# Substitutions in a nanobody against a Vitreimonas copper-binding protein

The target was a copper-binding protein from Vitreimonas sp.: VPQSAEGVGVVRAIDARNNRITIAHEPIPALGWPSMVMAFQVHSADLLTGIAVGNRVNFTLVNHNGQPMVSALQAQR

The starting binder was a nanobody (VHH), numbered sequentially along its chain: QVQLVESGGGLVQAGGTLKLSCAASGSTSGIHSMAWYRQAPGKQRELVASIYIGGLINYADSVKGRFTISKDNAENTLYLRMNSLKPEDTAVYYCKAAKSGEYPELEYWGQGTQVTVSS

Co-folded model of the target and the binder:
Amino acid sequence: VPQSAEGVGVVRAIDARNNRITIAHEPIPALGWPSMVMAFQVHSADLLTGIAVGNRVNFTLVNHNGQPMVSALQAQR
Amino acid sequence: QVQLVESGGGLVQAGGTLKLSCAASGSTSGIHSMAWYRQAPGKQRELVASIYIGGLINYADSVKGRFTISKDNAENTLYLRMNSLKPEDTAVYYCKAAKSGEYPELEYWGQGTQVTVSS
């Protein structure tokens, strides 16, 4: 299992109170994932700064305690 | 709607083996992951193992090397083979499924199956 994987997608929801983000992401071949809408825990609230529903984002997933977690998140231009 | 039914729990001596099953039925399309959780009396429910669409598998550190999660897609059945069981593995084991496409994410839980490991 790769230590990390990169993804792209469109933000569908943000739950800043619980540090969670829902992303409609494109396939992530490194994980064998098709396009999906998934909720992810975000490593810290700082990552959500400047991110809004509807943004297209690049993000990095790492394995955190058995679950994928967003460790990097940037809006595309 | 997804229904999850666990089976295979029971009483076993330390060092023993059990195989848990979780049969999924109903509208199972869109499930992106399934997992086993457990809850011992007085403790919080904890993740034991998970399996994602595409075959990504994760285990809690406390069960690595002893437990194996697998899924039979044709039967829509999730398994947990538990080897080298210890008294601290005693808990109710729950099957969970998560579905894509909604916020908050739809989660489905089974009723649980009791595993008791005696010394």
């Amino acid at each position: 299992v790769p230590q990390s994987a990169e993804g792209v997608g469109v933000v569908r929801a943000i739950d800043a109170r619980n540090n969670r983000i829902t992303i409609a992401h494109e396939p992530i071949p490194a994980l064998g994932w098709p396009s999906m809408v998934m909720a992810f825990q975000v490593h810290s609230a700082d990552l959500l700064t400047g991110i809004a529903v509807g943004n297209r984002v690049n993000f990095t997933l790492v394995n955190h305690n058995g679950q994928p977690m967003v460790s990097a998140l940037q809006a595309q231009r | 709607q997804v229904q999850l039914v666990e089976s295979g729990g029971g009483l076993v001596q330390a060092g023993g083996t059990l195989k848990l099953s979780c049969a999924a039925s109903g509208s199972t399309s869109g499930i992106h992951s399934m997992a086993w959780y457990r809850q011992a009396p007085g403790k919080q429910r904890e993740l034991v193992a998970s399996i994602y669409i595409g075959g990504l598998i994760n285990y809690a550190d406390s069960v690595k090397g002893r437990f194996t999660i697998s899924k039979d897609n044709a039967e829509n059945t999730l398994y947990l083979r538990m080897n080298s069981l210890k008294p601290e593995d005693t808990a109710v084991y729950y099957c969970k499924a998560a579905k894509s496409g909604e916020y908050p994410e739809l989660e489905y839980w089974g009723q649980g199956t009791q595993v008791t490991v005696s010394s």

All structures and binding changes described here were computed, not measured in a laboratory.

## 1. Y52H/L56Y

The predicted interface for Y52H/L56Y was likely worse than that of the parent sequence, here the starting design. In the binder's CDR2 loop, Y52 had packed against target W33, M38 and P68, while L56 only grazed target V1, L31 and W33. Histidine is smaller and more polar than tyrosine and may have covered that nonpolar patch poorly. However, the variant could not be placed reliably, and neither substitution could be blamed alone. Both were dropped.

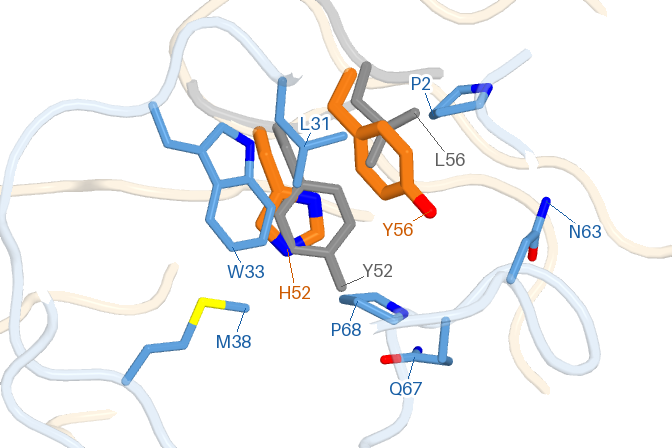
Y52H/L56Y near target L31, W33, M38 and P68, with old side chains in gray, new ones in orange and target residues in blue. Each close-up shows one of several predicted models, with close polar atoms joined by dashes; some don't hold up in repeat predictions, and the text doesn't count them.

## 2. Y52F/N58T

Adding Y52F/N58T was predicted to weaken binding, and the parent sequence stayed. In CDR2, N58 had hydrogen-bonded to target N63 and the backbone of target G66. The shorter, branched threonine might not reach those partners, while phenylalanine kept the ring of Y52 but removed its hydroxyl. No dependable binding arrangement emerged to show which change mattered.

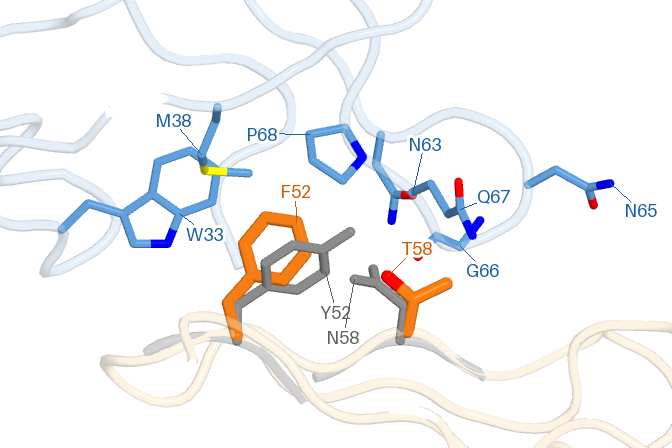
Y52F/N58T with target W33, M38, N63, G66 and P68.

## 3. L56F

L56F made essentially no difference to predicted complex formation. Where the CDR2 leucine had made only glancing contact, phenylalanine packed against target V1, L31, W33, N63, G66, Q67 and P68. Meanwhile, binder N58 lost its hydrogen bond to the backbone of target G66, which may have offset the broader packing. The parent sequence kept its leucine.

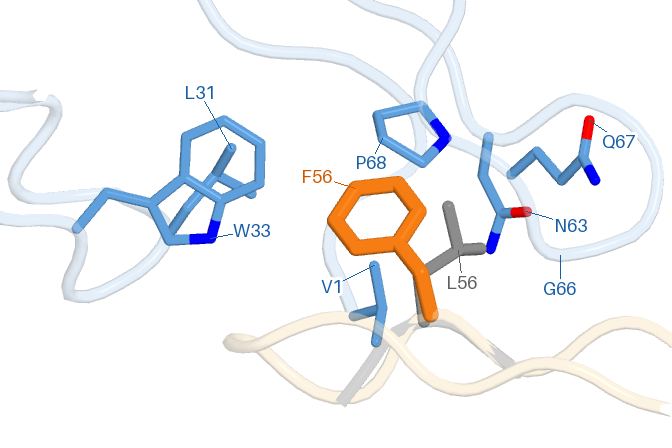
L56F among target V1, L31, W33, N63, G66, Q67 and P68.

## 4. Y103R

Bearing Y103R, the binder was predicted to bind with about the same strength, and the substitution was not kept. In CDR3, Y103 had rested on target A13 and D15 and hydrogen-bonded to the latter. Arginine might in principle have paired with that acidic side chain, but it found no stable partner. The tyrosine's contacts therefore seemed to contribute little in this design.

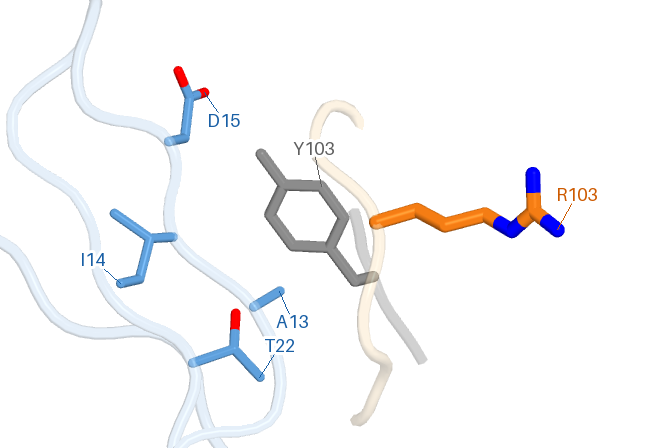
Y103R beside target A13, I14, D15 and T22.

## 5. H32N/G101T

The modelled interface for H32N/G101T was likely poorer than that of the parent sequence, so the pair was discarded. H32 in CDR1 had packed against target M36 and M38, and G101 in CDR3 had shared a backbone hydrogen bond with target V37. Asparagine offers methionines less surface than a ring does, and threonine restricts a backbone that glycine leaves flexible. Either could have contributed, but the variant's position on the target was uncertain.

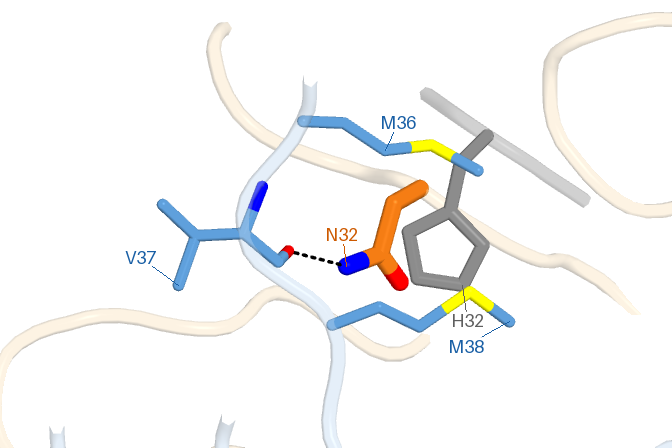
H32N beside target M36, V37 and M38.

## 6. G54A/G101L

Adding G54A/G101L was expected to loosen binding, and neither substitution was retained. G54 in CDR2 had lightly touched target L31 and G32, while G101 had supplied the backbone bond to target V37. New contacts could not be assigned with confidence. Both this pair and the previous one replaced G101, suggesting that a side chain there was unwelcome, although neither isolated the effect.

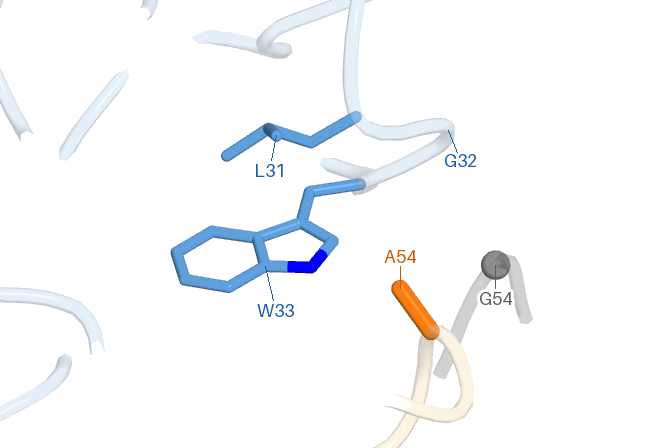
G54A near target L31, G32 and W33.

## 7. H32Y/L56F

The predicted consequence of H32Y/L56F was a gain in complex formation, and this variant became the parent sequence. H32 had lain against target M36 and M38; Y32 kept the M38 contact and hydrogen-bonded to the backbone of target A39. F56 again spread across the patch around target W33 and P68. Because L56F alone had been neutral, H32Y appeared to make the difference, possibly in cooperation with it.

The binder also shifted. Its I53 gained packing against target W33, I57 formed a backbone hydrogen bond with target G66, and N58 met target N65. In exchange, framework Y37 lost its hydrogen bond to target Q67, while binder L47 and S50 lost their respective packing and hydrogen bond with target G66.

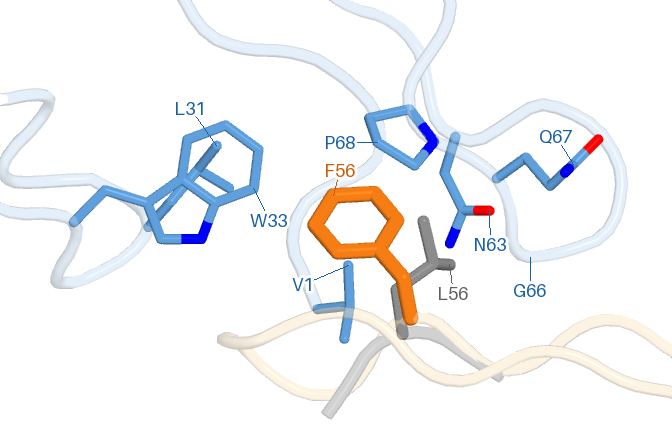
L56F with target V1, L31, W33, N63, G66, Q67 and P68.

## 8. G54M/E107D

Carrying G54M/E107D, the binder was predicted to bind far less strongly, and the parent sequence stood. G54 had brushed target V1, L31 and W33, and E107 in CDR3 had just reached target R20. Methionine added bulk and removed glycine's flexibility, while aspartate shortened the acidic side chain. The variant had no reliable placement, and those faint original contacts did not explain so large a loss.

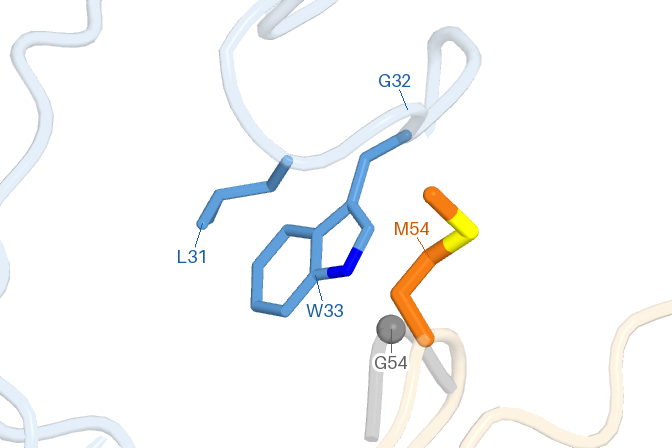
G54M beside target L31, G32 and W33.

## 9. I57L/G101L

The computed interface for I57L/G101L was likely worse than that of the parent sequence, and the pair was set aside. I57 in CDR2 had bonded to target G66 through its backbone, which leucine could in principle also do. G101 by now only skimmed target V37. Altered loop shape was a plausible cause, but no trustworthy complex was available to confirm it.

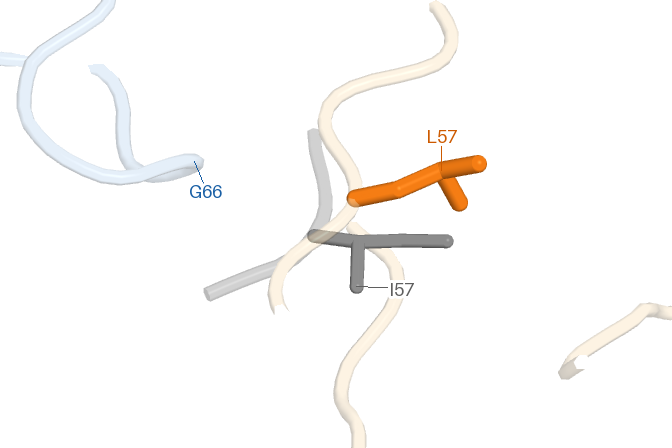
I57L next to target G66.

## 10. G55S/Y103F

Adding G55S/Y103F was predicted to make binding weaker, so both were dropped. In CDR2, serine grazed target V1 just as glycine had. In this parent sequence, Y103 packed against target R12 and hydrogen-bonded to it, whereas F103 rested on target A13 instead. Losing the arginine contact may have been costly, although a backbone penalty from replacing G55 could not be excluded.

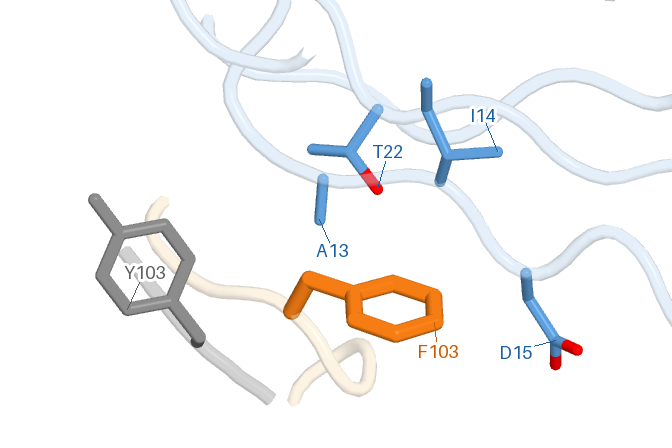
Y103F near target A13, I14, D15 and T22.

## 11. E107D

For complex formation, E107D alone meant a predicted loss, and glutamate stayed. E107 had made only marginal contact with target R20, whereas D107 formed a salt bridge with it. However, binder K96 now sat close to that same arginine, bringing two positive charges together. Binder Y52 also gained packing against target Q67 while N58 lost it. The repulsion or the rearrangement may have outweighed the new salt bridge.

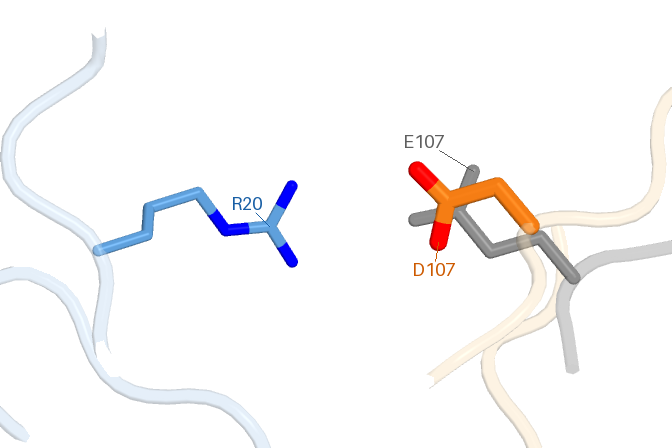
E107D with target R20.

## 12. Y52L/E102D/Y103D

Bearing Y52L/E102D/Y103D, the binder was expected to bind much less strongly, and none of these was kept. Y52 had packed against target M38 and P68. In CDR3, E102 had lightly touched target R12 and V37, and Y103 had engaged target R12. Removing two aromatic rings probably sacrificed packing that extra negative charge near the arginine could not replace. The new arrangement was too uncertain to apportion the loss.

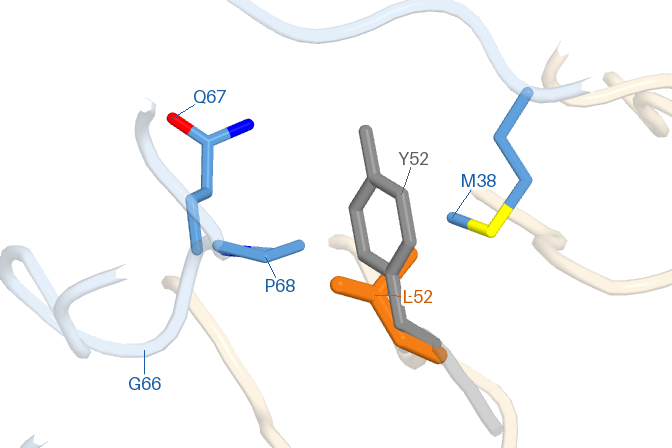
Y52L near target M38, G66, Q67 and P68.

## 13. G101T

The predicted interface for G101T was likely worse than that of the parent sequence, which kept its glycine. Threonine skimmed target V37 much as glycine had, but binder Y32 lost its hydrogen bond to the backbone of target A39. With position 101 now tested alone, the result suggested that a side chain there could disturb the seating of a neighbouring loop without adding useful contact.

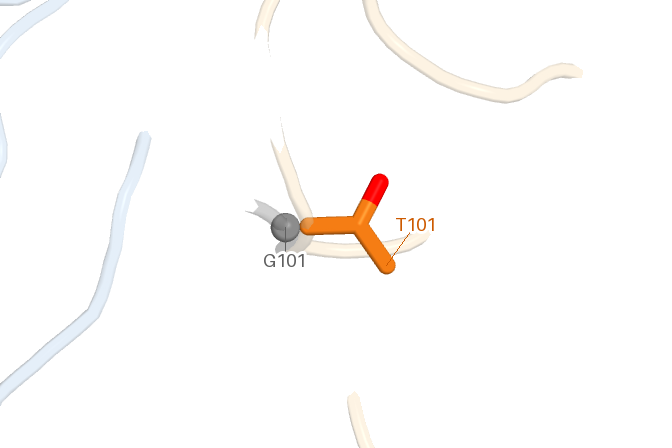
G101T in the binder, with no target residue near enough to be drawn.

## 14. G54M/P104Y/E107D

Adding G54M/P104Y/E107D was predicted to tighten binding, and all three entered the parent sequence. M54 packed against target L31 and W33, which glycine had only brushed. In CDR3, Y104 reached target A13, where proline had made no lasting contact, while D107 had no stable partner.

This variant differed from the much poorer one in step 8 only by P104Y, so that substitution accounted for the reversal in this background. Both the new packing and the release of proline's backbone constraint were possible reasons.

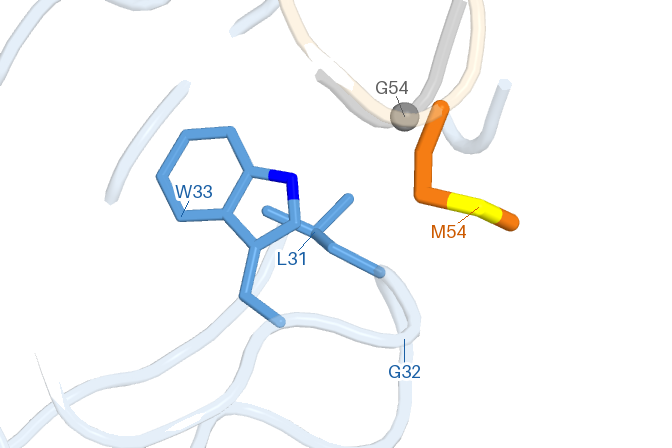
G54M with target L31, G32 and W33.

## 15. D107E

The computed effect of D107E on complex formation was a gain, and the restored glutamate was carried forward. Aspartate had lacked a steady contact, whereas glutamate, longer by one methylene group, formed a salt bridge with target R20. Aspartate had managed that bridge in step 11 yet fared worse, so the extra length may have let the charges pair without compromising the fit elsewhere.

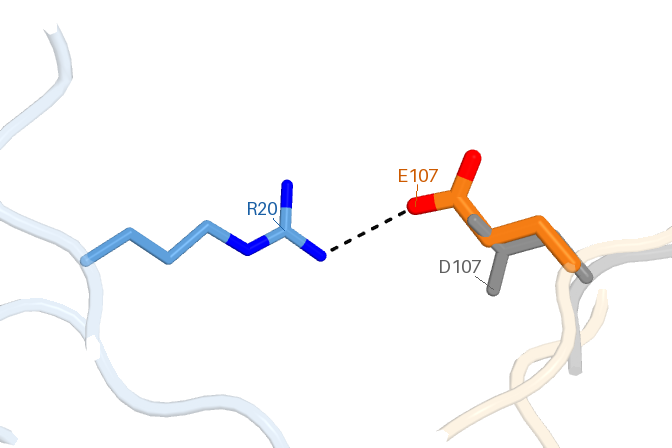
D107E beside target R20.

## 16. S33R/E105V

With S33R/E105V, the binder was predicted to bind more strongly, and both substitutions were kept. In CDR1, S33 had made no consistent contact, and R33 only grazed target Q67. In CDR3, E105 had hydrogen-bonded to target T22 and packed against T22 and A39; V105 instead lay against target V37, M38 and A39. A small hydrophobic side chain plausibly suited that stretch better than a carboxylate, though neither substitution was tested alone.

Elsewhere, binder I53 traded target M36 for M38, Y52 lost its packing against target M38, and Y104 lost its contact with target A13.

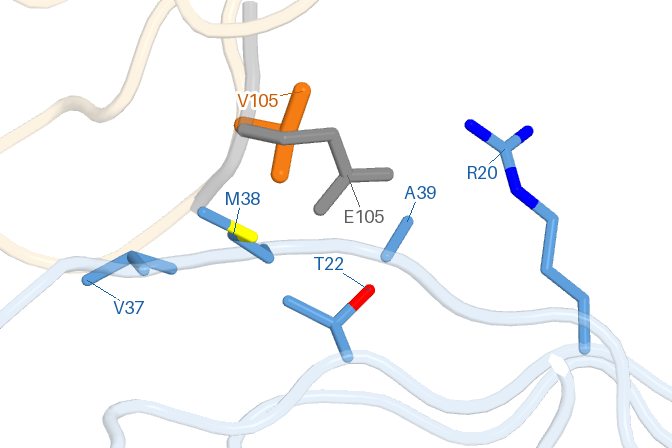
E105V among target R20, T22, V37, M38 and A39.

## What this target wants from a binder

The best design came from step 16. It carried H32Y/S33R/G54M/L56F/P104Y/E105V and was predicted to bind far better than the starting nanobody, with a confidently modelled interface.

Its sequence was: QVQLVESGGGLVQAGGTLKLSCAASGSTSGIYRMAWYRQAPGKQRELVASIYIMGFINYADSVKGRFTISKDNAENTLYLRMNSLKPEDTAVYYCKAAKSGEYYVLEYWGQGTQVTVSS

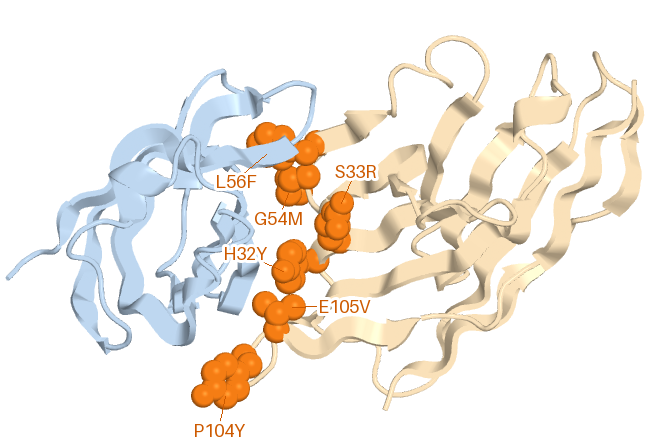
The whole final complex, with the target in pale blue, the binder in pale orange and side chains that differ from the start as orange spheres.

The predictions favored aromatic and hydrophobic CDR2 side chains around target W33 and P68, supplied by binder Y52, I53, M54 and F56. Hydrogen bonds accompanied this packing, from the backbones of binder I53 and I57 to target W33 and G66, and from binder N58 to the backbone of target N65.

Along target M36 to A39, the favored design combined nonpolar packing with bonds to the target backbone. A tyrosine at binder position 32 did both, as did the small polar S100, while V105 added a compact hydrophobic contact. Target R12 was held by backbone hydrogen bonds from binder E102 and Y103, with packing from the tyrosine. Target R20 paired with binder position 107, where glutamate outperformed aspartate in both direct comparisons. Tyrosine was preferred to proline at binder position 104 alongside M54 and D107, although its own contact did not persist.

The predictions argued against replacing binder G101 or shortening E107. They also argued, less directly, against replacing Y52, which was only ever changed together with other residues. Broader packing or a new salt bridge did not by itself guarantee a predicted gain, so each substitution had to be judged along with what it changed elsewhere in the interface.